The target is the very short patch repair endonuclease from Hyphomicrobiales: MRRVRRRDTAPELAVRRALRRLGVHYRLQGKELPGNPDIVNRRRKLALFVHGCFWHRHPGCRLSSTPKTRTEFWEAKFARNVERDRRAEIELTEGGWSVVVIWECQTKDFDRLLKDLSESLTTTIVSNAPNRG

The starting design is a 66-residue minibinder: MTEEERRKDYRERILEAAAKHAKNDEAFDRFMRMAERLLMDELRGLSPEEQEERVERLIREIEEEQ

Modelled complex:
Amino acid sequence: MRRVRRRDTAPELAVRRALRRLGVHYRLQGKELPGNPDIVNRRRKLALFVHGCFWHRHPGCRLSSTPKTRTEFWEAKFARNVERDRRAEIELTEGGWSVVVIWECQTKDFDRLLKDLSESLTTTIVSNAPNRG
Amino acid sequence: MTEEERRKDYRERILEAAAKHAKNDEAFDRFMRMAERLLMDELRGLSPEEQEERVERLIREIEEEQ
């Protein structure tokens, strides 16, 4: 069973709508790839993640606050989660995949999301040099 | 209280329950996925009172995990 999710989050739905608007084909597939990307295009070798800002620690983001209690506990948990994300991106890149991350906060305004996504896809395609780390 | 402030309050309470009651990393990760789904999706369109009820239900589920 590759996918057990009953429904998708609002950020994921927004990204799909944006991809359709940009004419980018995709499949919803994640379990056989490192990190279980939310959106995949195998022809382009594109792996796209829609990250919640809190759990994935979006740098500089208001939504990525640190809990005020048990600070060392939470920092350790966040560090492990961030490292898991980093490893998945490395494995994907080494396998020839282009990795794009769209953060939860980027999905709140559709016009901004379209712009951000379009820029990410253009940059990824042009600068797809997997060995640069 | 603004929606952003309520969401932060809800997150802190759920996180505390998960930290206190998760028996291992697998349970903790499961609770975090449930919290993410609740905070990103399930509270949409609910009144503040309904949001509070839903959050308390998730916390009870975390506390009762066997």

The site on the target has an aromatic centre (Phe54, Trp55, Phe73 and Trp74), bordered by charged residues such as Arg70, Lys77, Arg84 and Glu104 and by the stretch from Thr9 to Glu12. The binder meets it with two helices. All structures and binding effects described here are computed, not measured. Each mutant is compared with the parent sequence, meaning the best design so far.

## Mutant 1: R11M/M32F

Binder Arg11, in helix 1, rests on target Phe54, and binder Met32, in helix 2, on target Trp55 and Trp74. Does R11M/M32F affect binding?

Result: It seems to: predicted binding weakens, and the parent sequence stays. The mutant cannot be placed reliably on the target, so there are no contacts to explain the loss.

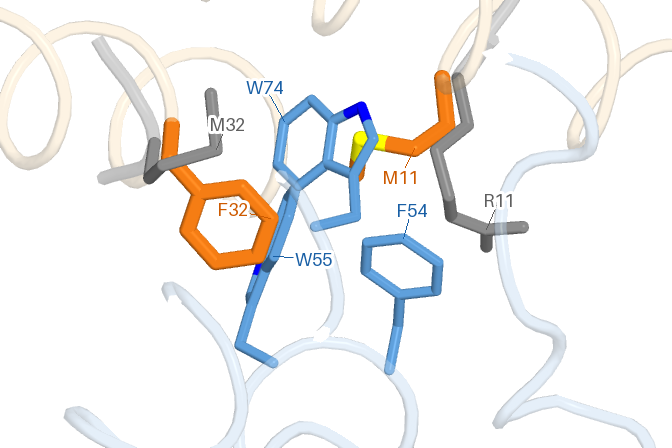
R11M/M32F laid onto the parent's pose near target Phe54, Trp55 and Trp74, with old side chains gray, new ones orange and target residues blue. These views use one predicted model apiece and draw its polar contacts as dashes; the description keeps to bonds found in a majority of the models.

## Mutant 2: R7Y/M40F

Binder Arg7 forms a salt bridge with target Glu104, and binder Met40 lies against target Pro11. Is binding better after R7Y/M40F, or not?

Result: It is predicted to be worse, and the pair is dropped. No dependable bound arrangement emerges. Aromatic bulk may fit poorly, but neither mutation can be singled out.

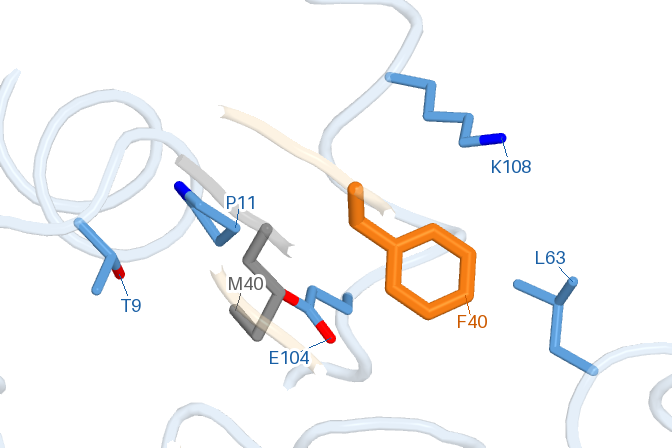
M40F with target Thr9, Pro11, Leu63, Glu104 and Lys108.

## Mutant 3: L15H/M32I

Binder Leu15 and Met32 both touch target Trp55 and Trp74, and the leucine also reaches Phe54. Does binding get worse or better with L15H/M32I?

Result: Worse, by prediction, so neither is kept. The pose is uncertain. A polar histidine or a branched isoleucine could plausibly disturb packing against these rings.

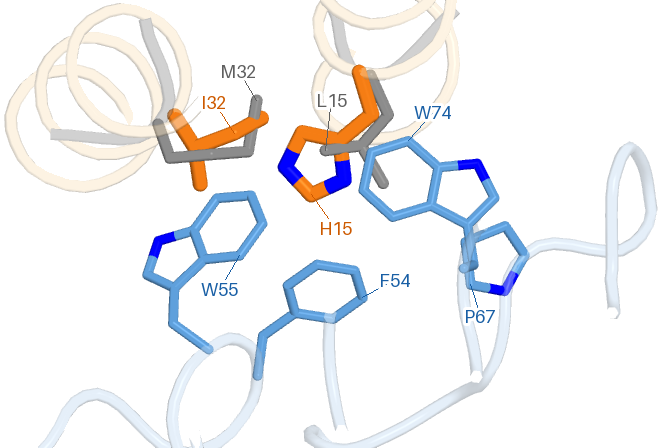
L15H/M32I laid onto the parent's pose, with target Phe54, Trp55, Pro67 and Trp74.

## Mutant 4: K8R/E36D

Binder Lys8 has no lasting target contact, while binder Glu36 leans on target Trp55. How would you rate K8R/E36D?

Result: Neutral in the prediction, and the parent sequence stands. Arg8 stays off the target. Asp36 still touches Trp55 and hydrogen-bonds to the backbone of target Gly52, while binder Arg37 and Asp41 reach target Thr9. Repulsion between Asp36 and nearby target Glu104 may offset these gains.

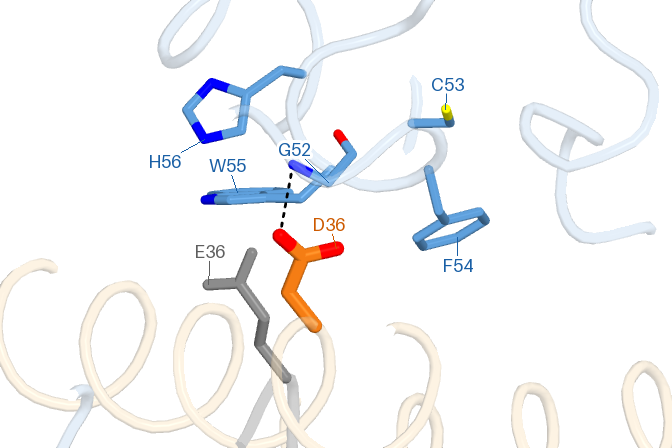
E36D with target Gly52 through His56.

## Mutant 5: R7K/R11V

Binder Arg7 pairs with target Glu104, and binder Arg11 contacts target Phe54. Is R7K/R11V a poorer binder than the parent sequence?

Result: No, it is modelled as about equivalent, and is not adopted. Lys7 only grazes Glu104, while Val11 still meets Phe54. That salt bridge seems dispensable, and a small hydrophobic residue appears adequate at position 11 in this parent.

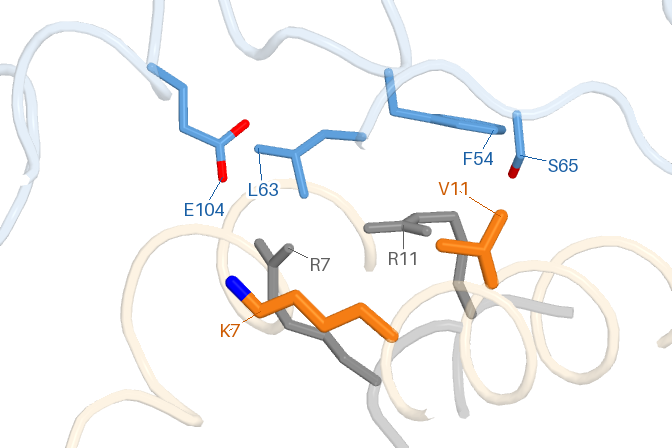
R7K/R11V with target Phe54, Leu63, Ser65 and Glu104.

## Mutant 6: D41L

Binder Asp41, in helix 2, just brushes target Ala10. Does D41L affect binding?

Result: It doesn't appear to: predicted binding is about the same, so Asp41 stays. Leu41 reaches target Leu13. Binder Glu4 and Glu36 gain polar links to target Lys108 and His56, but binder Glu16 and Ala19 lose target Arg70. The changes may cancel out.

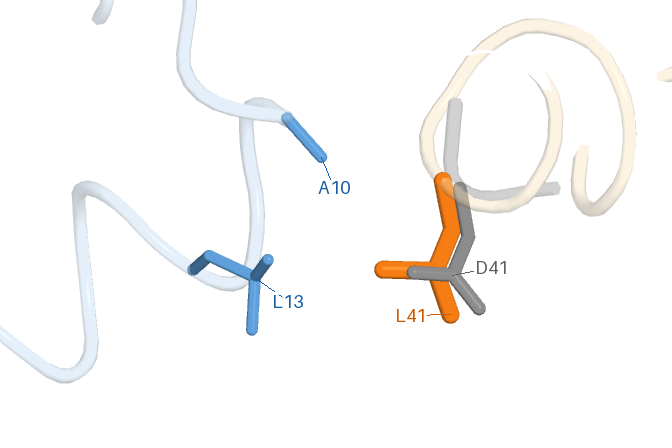
D41L with target Ala10 and Leu13, the old binder laid onto the new pose.

## Mutant 7: A18I

Binder Ala18, in helix 1, makes no consistent contact with the target. Is binding better after A18I, or not?

Result: Yes, it is predicted to be far better, and A18I joins the parent sequence. Ile18 has no consistent target contact either, and a new hydrogen bond from binder Asp41 to the backbone of target Ala10 hardly explains so large a gain. The bigger hydrophobic side chain may steady the binder's own helices.

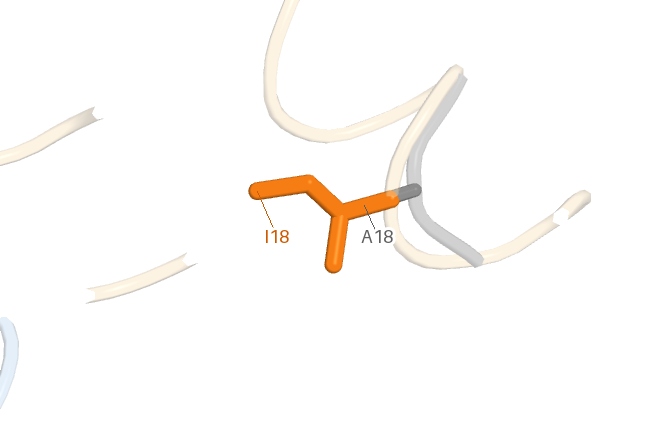
A18I, with no target residue close enough to be drawn.

## Mutant 8: R11M/A19L

Binder Arg11 now only skims target Phe54, and binder Ala19 sits against target Arg70 and Phe73. Does binding get worse or better with R11M/A19L?

Result: Far worse, by prediction, and both are discarded. Met11 contacts target Phe54 and Trp55, and Leu19 adds target Trp74. In helix 2, however, binder Asp25 and Asp29 lose target Arg80, and binder Phe28 loses Trp55. Extra packing along one helix may come at the other's expense.

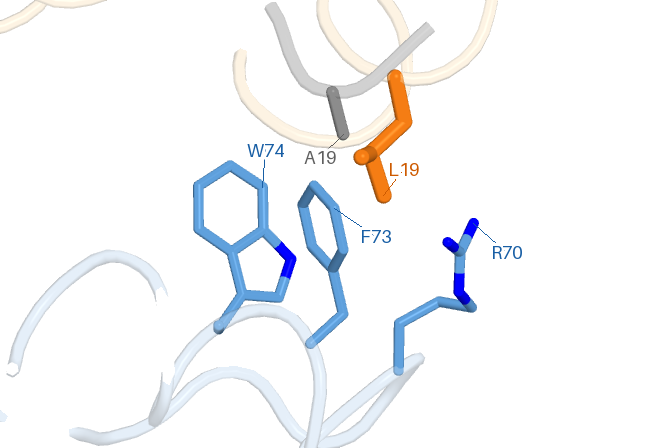
A19L with target Arg70, Phe73 and Trp74.

## Mutant 9: D29N/M32L

Binder Asp29 forms salt bridges with target Arg80 and Arg84, while binder Met32 covers target Trp55 and Trp74. How would you rate D29N/M32L?

Result: Very harmful to predicted binding, so the parent sequence is retained. No reliable pose is found. Removing the negative charge, replacing the flexible methionine, or both could be responsible.

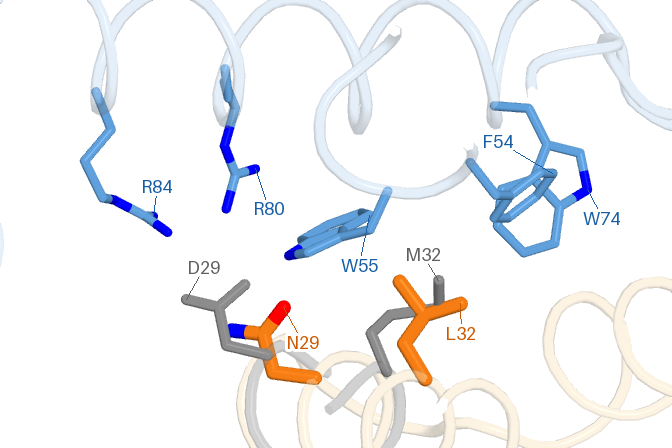
D29N/M32L with target Phe54, Trp55, Trp74, Arg80 and Arg84.

## Mutant 10: K20Q/G45Q

Binder Lys20 lightly touches target Arg70, and binder Gly45, in a loop, has no regular target partner. Is K20Q/G45Q a poorer binder than the parent sequence?

Result: No, it is expected to bind about equally, and is not carried forward. Each glutamine is as peripheral as the residue it replaces, which probably explains the tolerance.

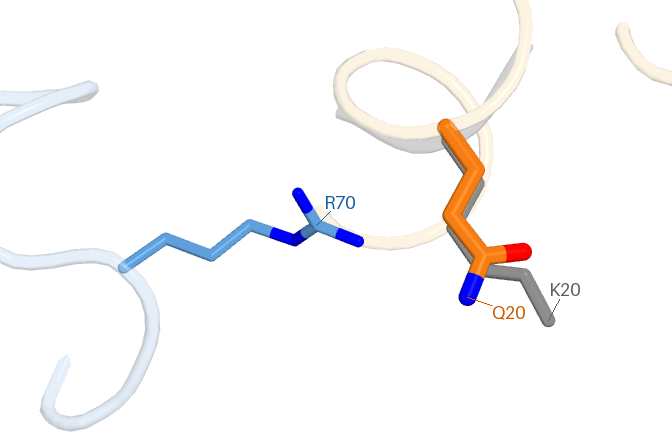
K20Q with target Arg70.

## Mutant 11: R7N/F28I

Binder Arg7 has no stable target contact in this parent, whereas binder Phe28, in helix 2, touches target Trp55, Phe73, Trp74 and Lys77. Does R7N/F28I affect binding?

Result: It seems to: predicted binding improves greatly, and this becomes the parent sequence. Asn7 remains unengaged, and Ile28 keeps Trp74 and Lys77. The binder shifts, bringing its Glu12 against target Pro67 and Lys68, with a hydrogen bond to the lysine's backbone, while contacts with target Arg80 are lost. A smaller residue 28 may let the binder seat better, though neither mutation is tested alone.

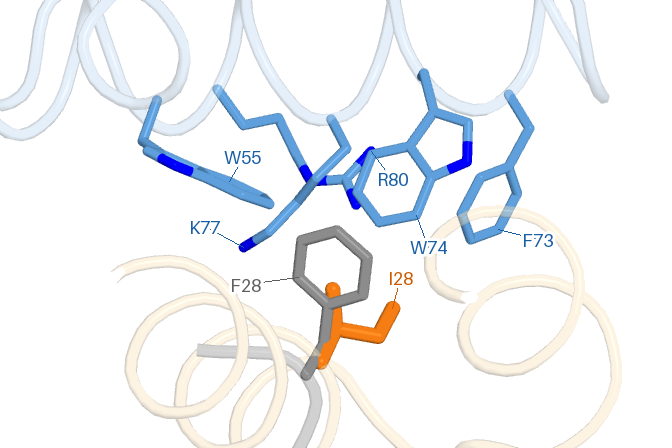
F28I with target Trp55, Phe73, Trp74, Lys77 and Arg80.

## Mutant 12: M40V/D41N

Late in helix 2, binder Met40 touches target Pro11 and Glu104, and binder Asp41 touches target Thr9. Is binding better after M40V/D41N, or not?

Result: Better, yes, as computed, and both enter the parent sequence. Val40 keeps the methionine's partners and adds target Gly52. Asn41 meets target Ala10 and Glu12, hydrogen-bonding to the glutamate's backbone. Binder Arg37 and Arg44 gain salt bridges to target Glu12 and Glu104, and binder Glu36 hydrogen-bonds to target His56. Less bulk and less negative charge may together suit this acidic edge.

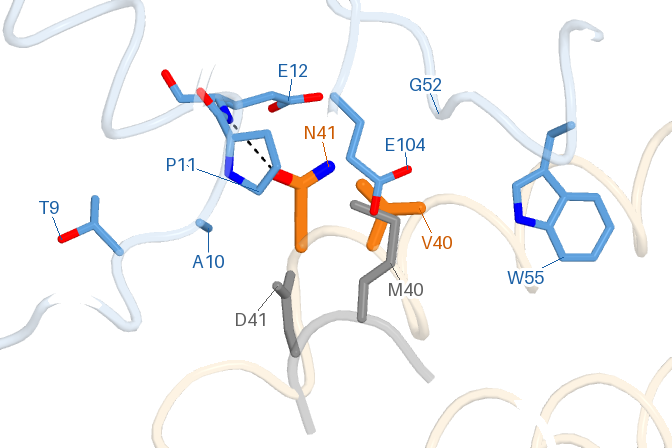
M40V/D41N with target Thr9 through Glu12, Gly52, Trp55 and Glu104.

## Mutant 13: R11M

Binder Arg11 now lies across target Phe54 and Trp55 and hydrogen-bonds to target Ser65. Does binding get worse or better with R11M alone?

Result: Far worse, by prediction, so Arg11 stays. Met11 retains only Phe54. The binder moves, its Leu15 losing target Trp55 and its Met32 losing target Lys77 and Phe78. In this parent, arginine probably anchors the pose by combining packing with a hydrogen bond that methionine does not replace.

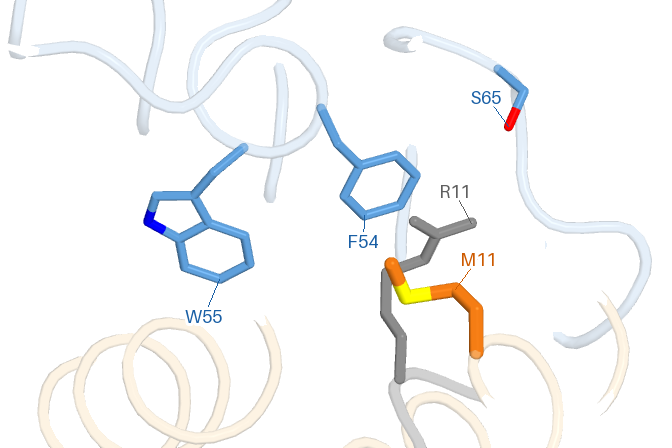
R11M with target Phe54, Trp55 and Ser65.

## Mutant 14: E16Y/A19W

Binder Glu16 forms a salt bridge with target Arg70, and binder Ala19 contacts target Arg70 and Phe73. How would you rate E16Y/A19W?

Result: Neutral for predicted binding, and the pair is left behind. Tyr16 finds no lasting partner, while Trp19 touches the same residues as alanine. This edge seems to accept bulk, although a gain at one position could mask a loss at the other.

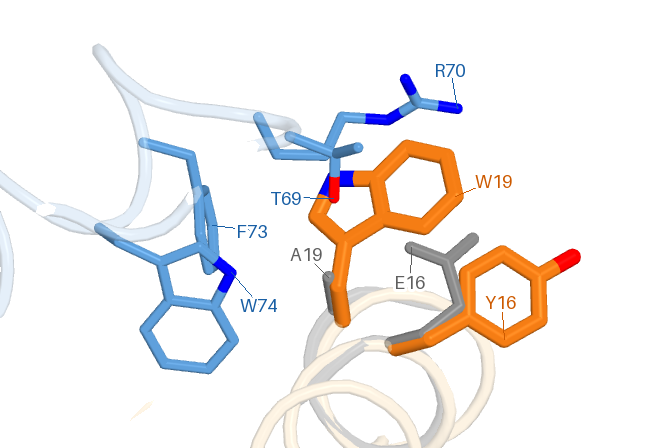
E16Y/A19W with target Thr69, Arg70, Phe73 and Trp74.

## Mutant 15: L15V

Binder Leu15 nestles among target Phe54, Trp55, Pro67 and Trp74. Is L15V a poorer binder than the parent sequence?

Result: Yes, it is modelled as poorer, and Leu15 remains. Val15 keeps the same neighbours, but binder Arg11 loses its hydrogen bond to target Ser65. The shorter side chain probably fills this hydrophobic space less well.

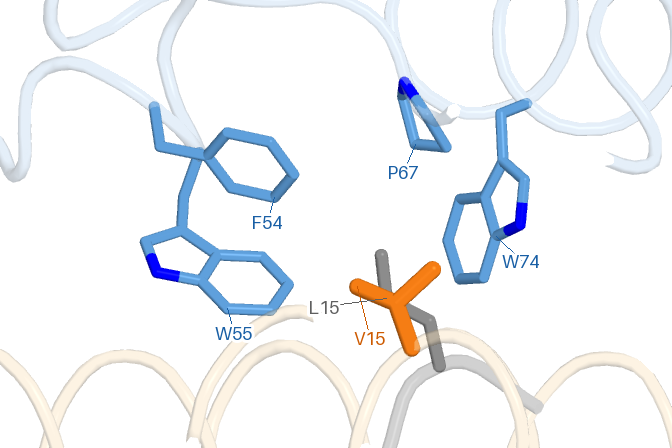
L15V with target Phe54, Trp55, Pro67 and Trp74.

## Mutant 16: R11M/N41Y

Binder Arg11 engages target Phe54, Trp55 and Ser65, and binder Asn41 engages target Ala10 and Glu12. Does R11M/N41Y affect binding?

Result: It seems to: predicted binding weakens sharply, and neither is kept. Met11 loses Ser65. Tyr41 turns to target Pro11 and the backbone of target Val50, and the salt bridges of binder Arg37 and Arg44 disappear. Since R11M alone is also very costly, the tyrosine's share is unclear.

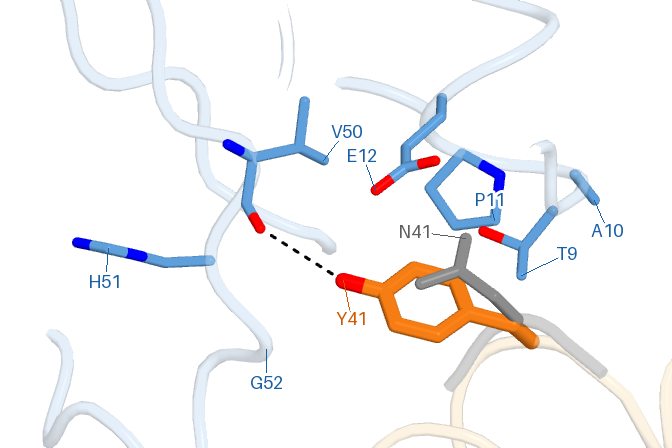
N41Y with target Thr9 through Glu12 and Val50 through Gly52.

## Mutant 17: L15V/E36Y

Binder Leu15 sits in the aromatic centre, while binder Glu36 rests on target Trp55 and hydrogen-bonds to target His56 and the Gly52 backbone. Is binding better after L15V/E36Y, or not?

Result: It is predicted to be far worse, and the parent sequence holds. In an altered pose, Val15 loses target Trp55 and Trp74, and Tyr36 lies against target Thr9, Gly52 and Glu104 without those hydrogen bonds. The drop exceeds that of L15V alone, suggesting that a bulky ring is a poor substitute for the carboxylate.

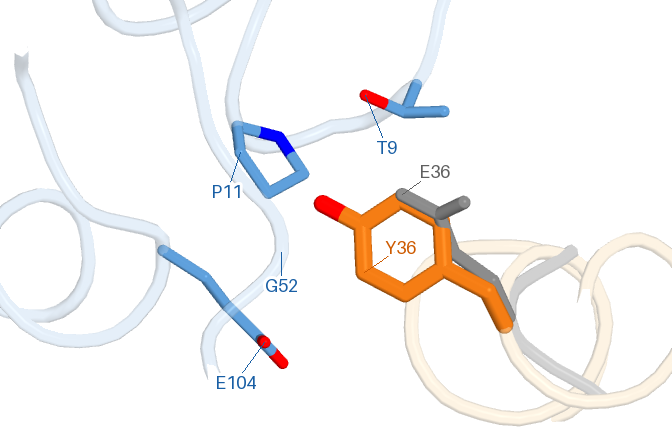
E36Y with target Thr9, Pro11, Gly52 and Glu104, the old binder laid onto the new pose.

## Mutant 18: R37I

Binder Arg37, in helix 2, forms a salt bridge with target Glu12. Does binding get worse or better with R37I?

Result: Worse, as computed, so Arg37 is retained. Ile37 touches target Arg7 instead, and the binder shifts. Its Glu36 loses the hydrogen bonds to target Gly52 and His56, and its Val40 leaves target Pro11. The salt bridge probably helps position this part of the helix.

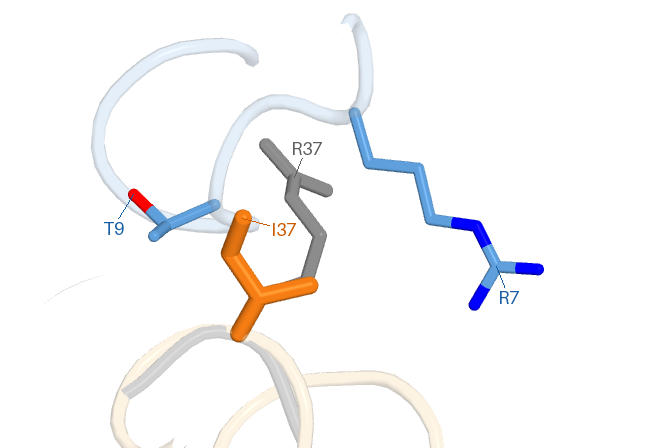
R37I with target Arg7 and Thr9, the old binder laid onto the new pose.

## What the predictions favor

Mutant 12 ranks best overall. It carries R7N/A18I/F28I/M40V/D41N and is predicted to bind far better than the start, with a confidently modelled interface.

Its sequence is: MTEEERNKDYRERILEAIAKHAKNDEAIDRFMRMAERLLVNELRGLSPEEQEERVERLIREIEEEQ

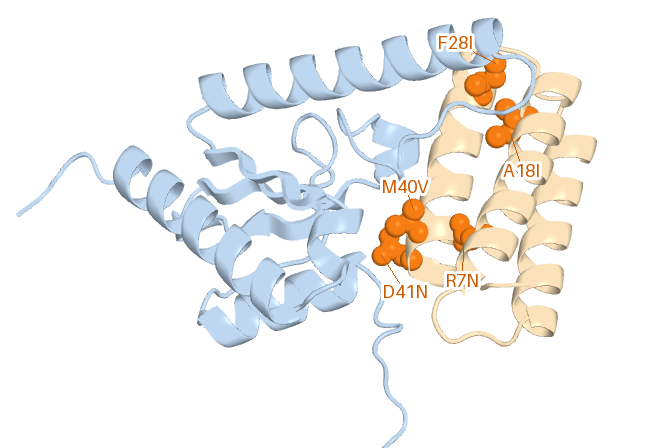
The whole final complex, with the target pale blue, the binder pale orange and side chains that differ from the start as orange spheres.

Against the target's aromatic centre, the predictions favor medium-sized hydrophobic side chains: binder Leu15, Ile18, Ile28 and Met32. Ile18, which touches target Trp74 in the final complex, has the only benefit shown in isolation. Support for Ile28 and Met32 comes from paired mutations.

Around that centre, they favor matched polar groups. Binder Arg11 spans target Phe54, Trp55 and Ser65, and an acid at position 36 bonds to the target's Gly52 backbone. Binder Asp25 and Asp29 face the basic patch of target Lys77, Arg80 and Arg84. At the acidic edge, binder Arg37 and Arg44 pair with target Glu12 and Glu104, beside compact, uncharged residues at binder positions 40 and 41.

In the final binder, the predictions argue against methionine at 11, valine at 15, tyrosine at 36 and isoleucine at 37. Replacing Met32 also looks risky, since every mutant that does so lacks a reliable pose. Binder positions 8, 20 and 45 appear tolerant, but the mutations tried there bring no predicted gain.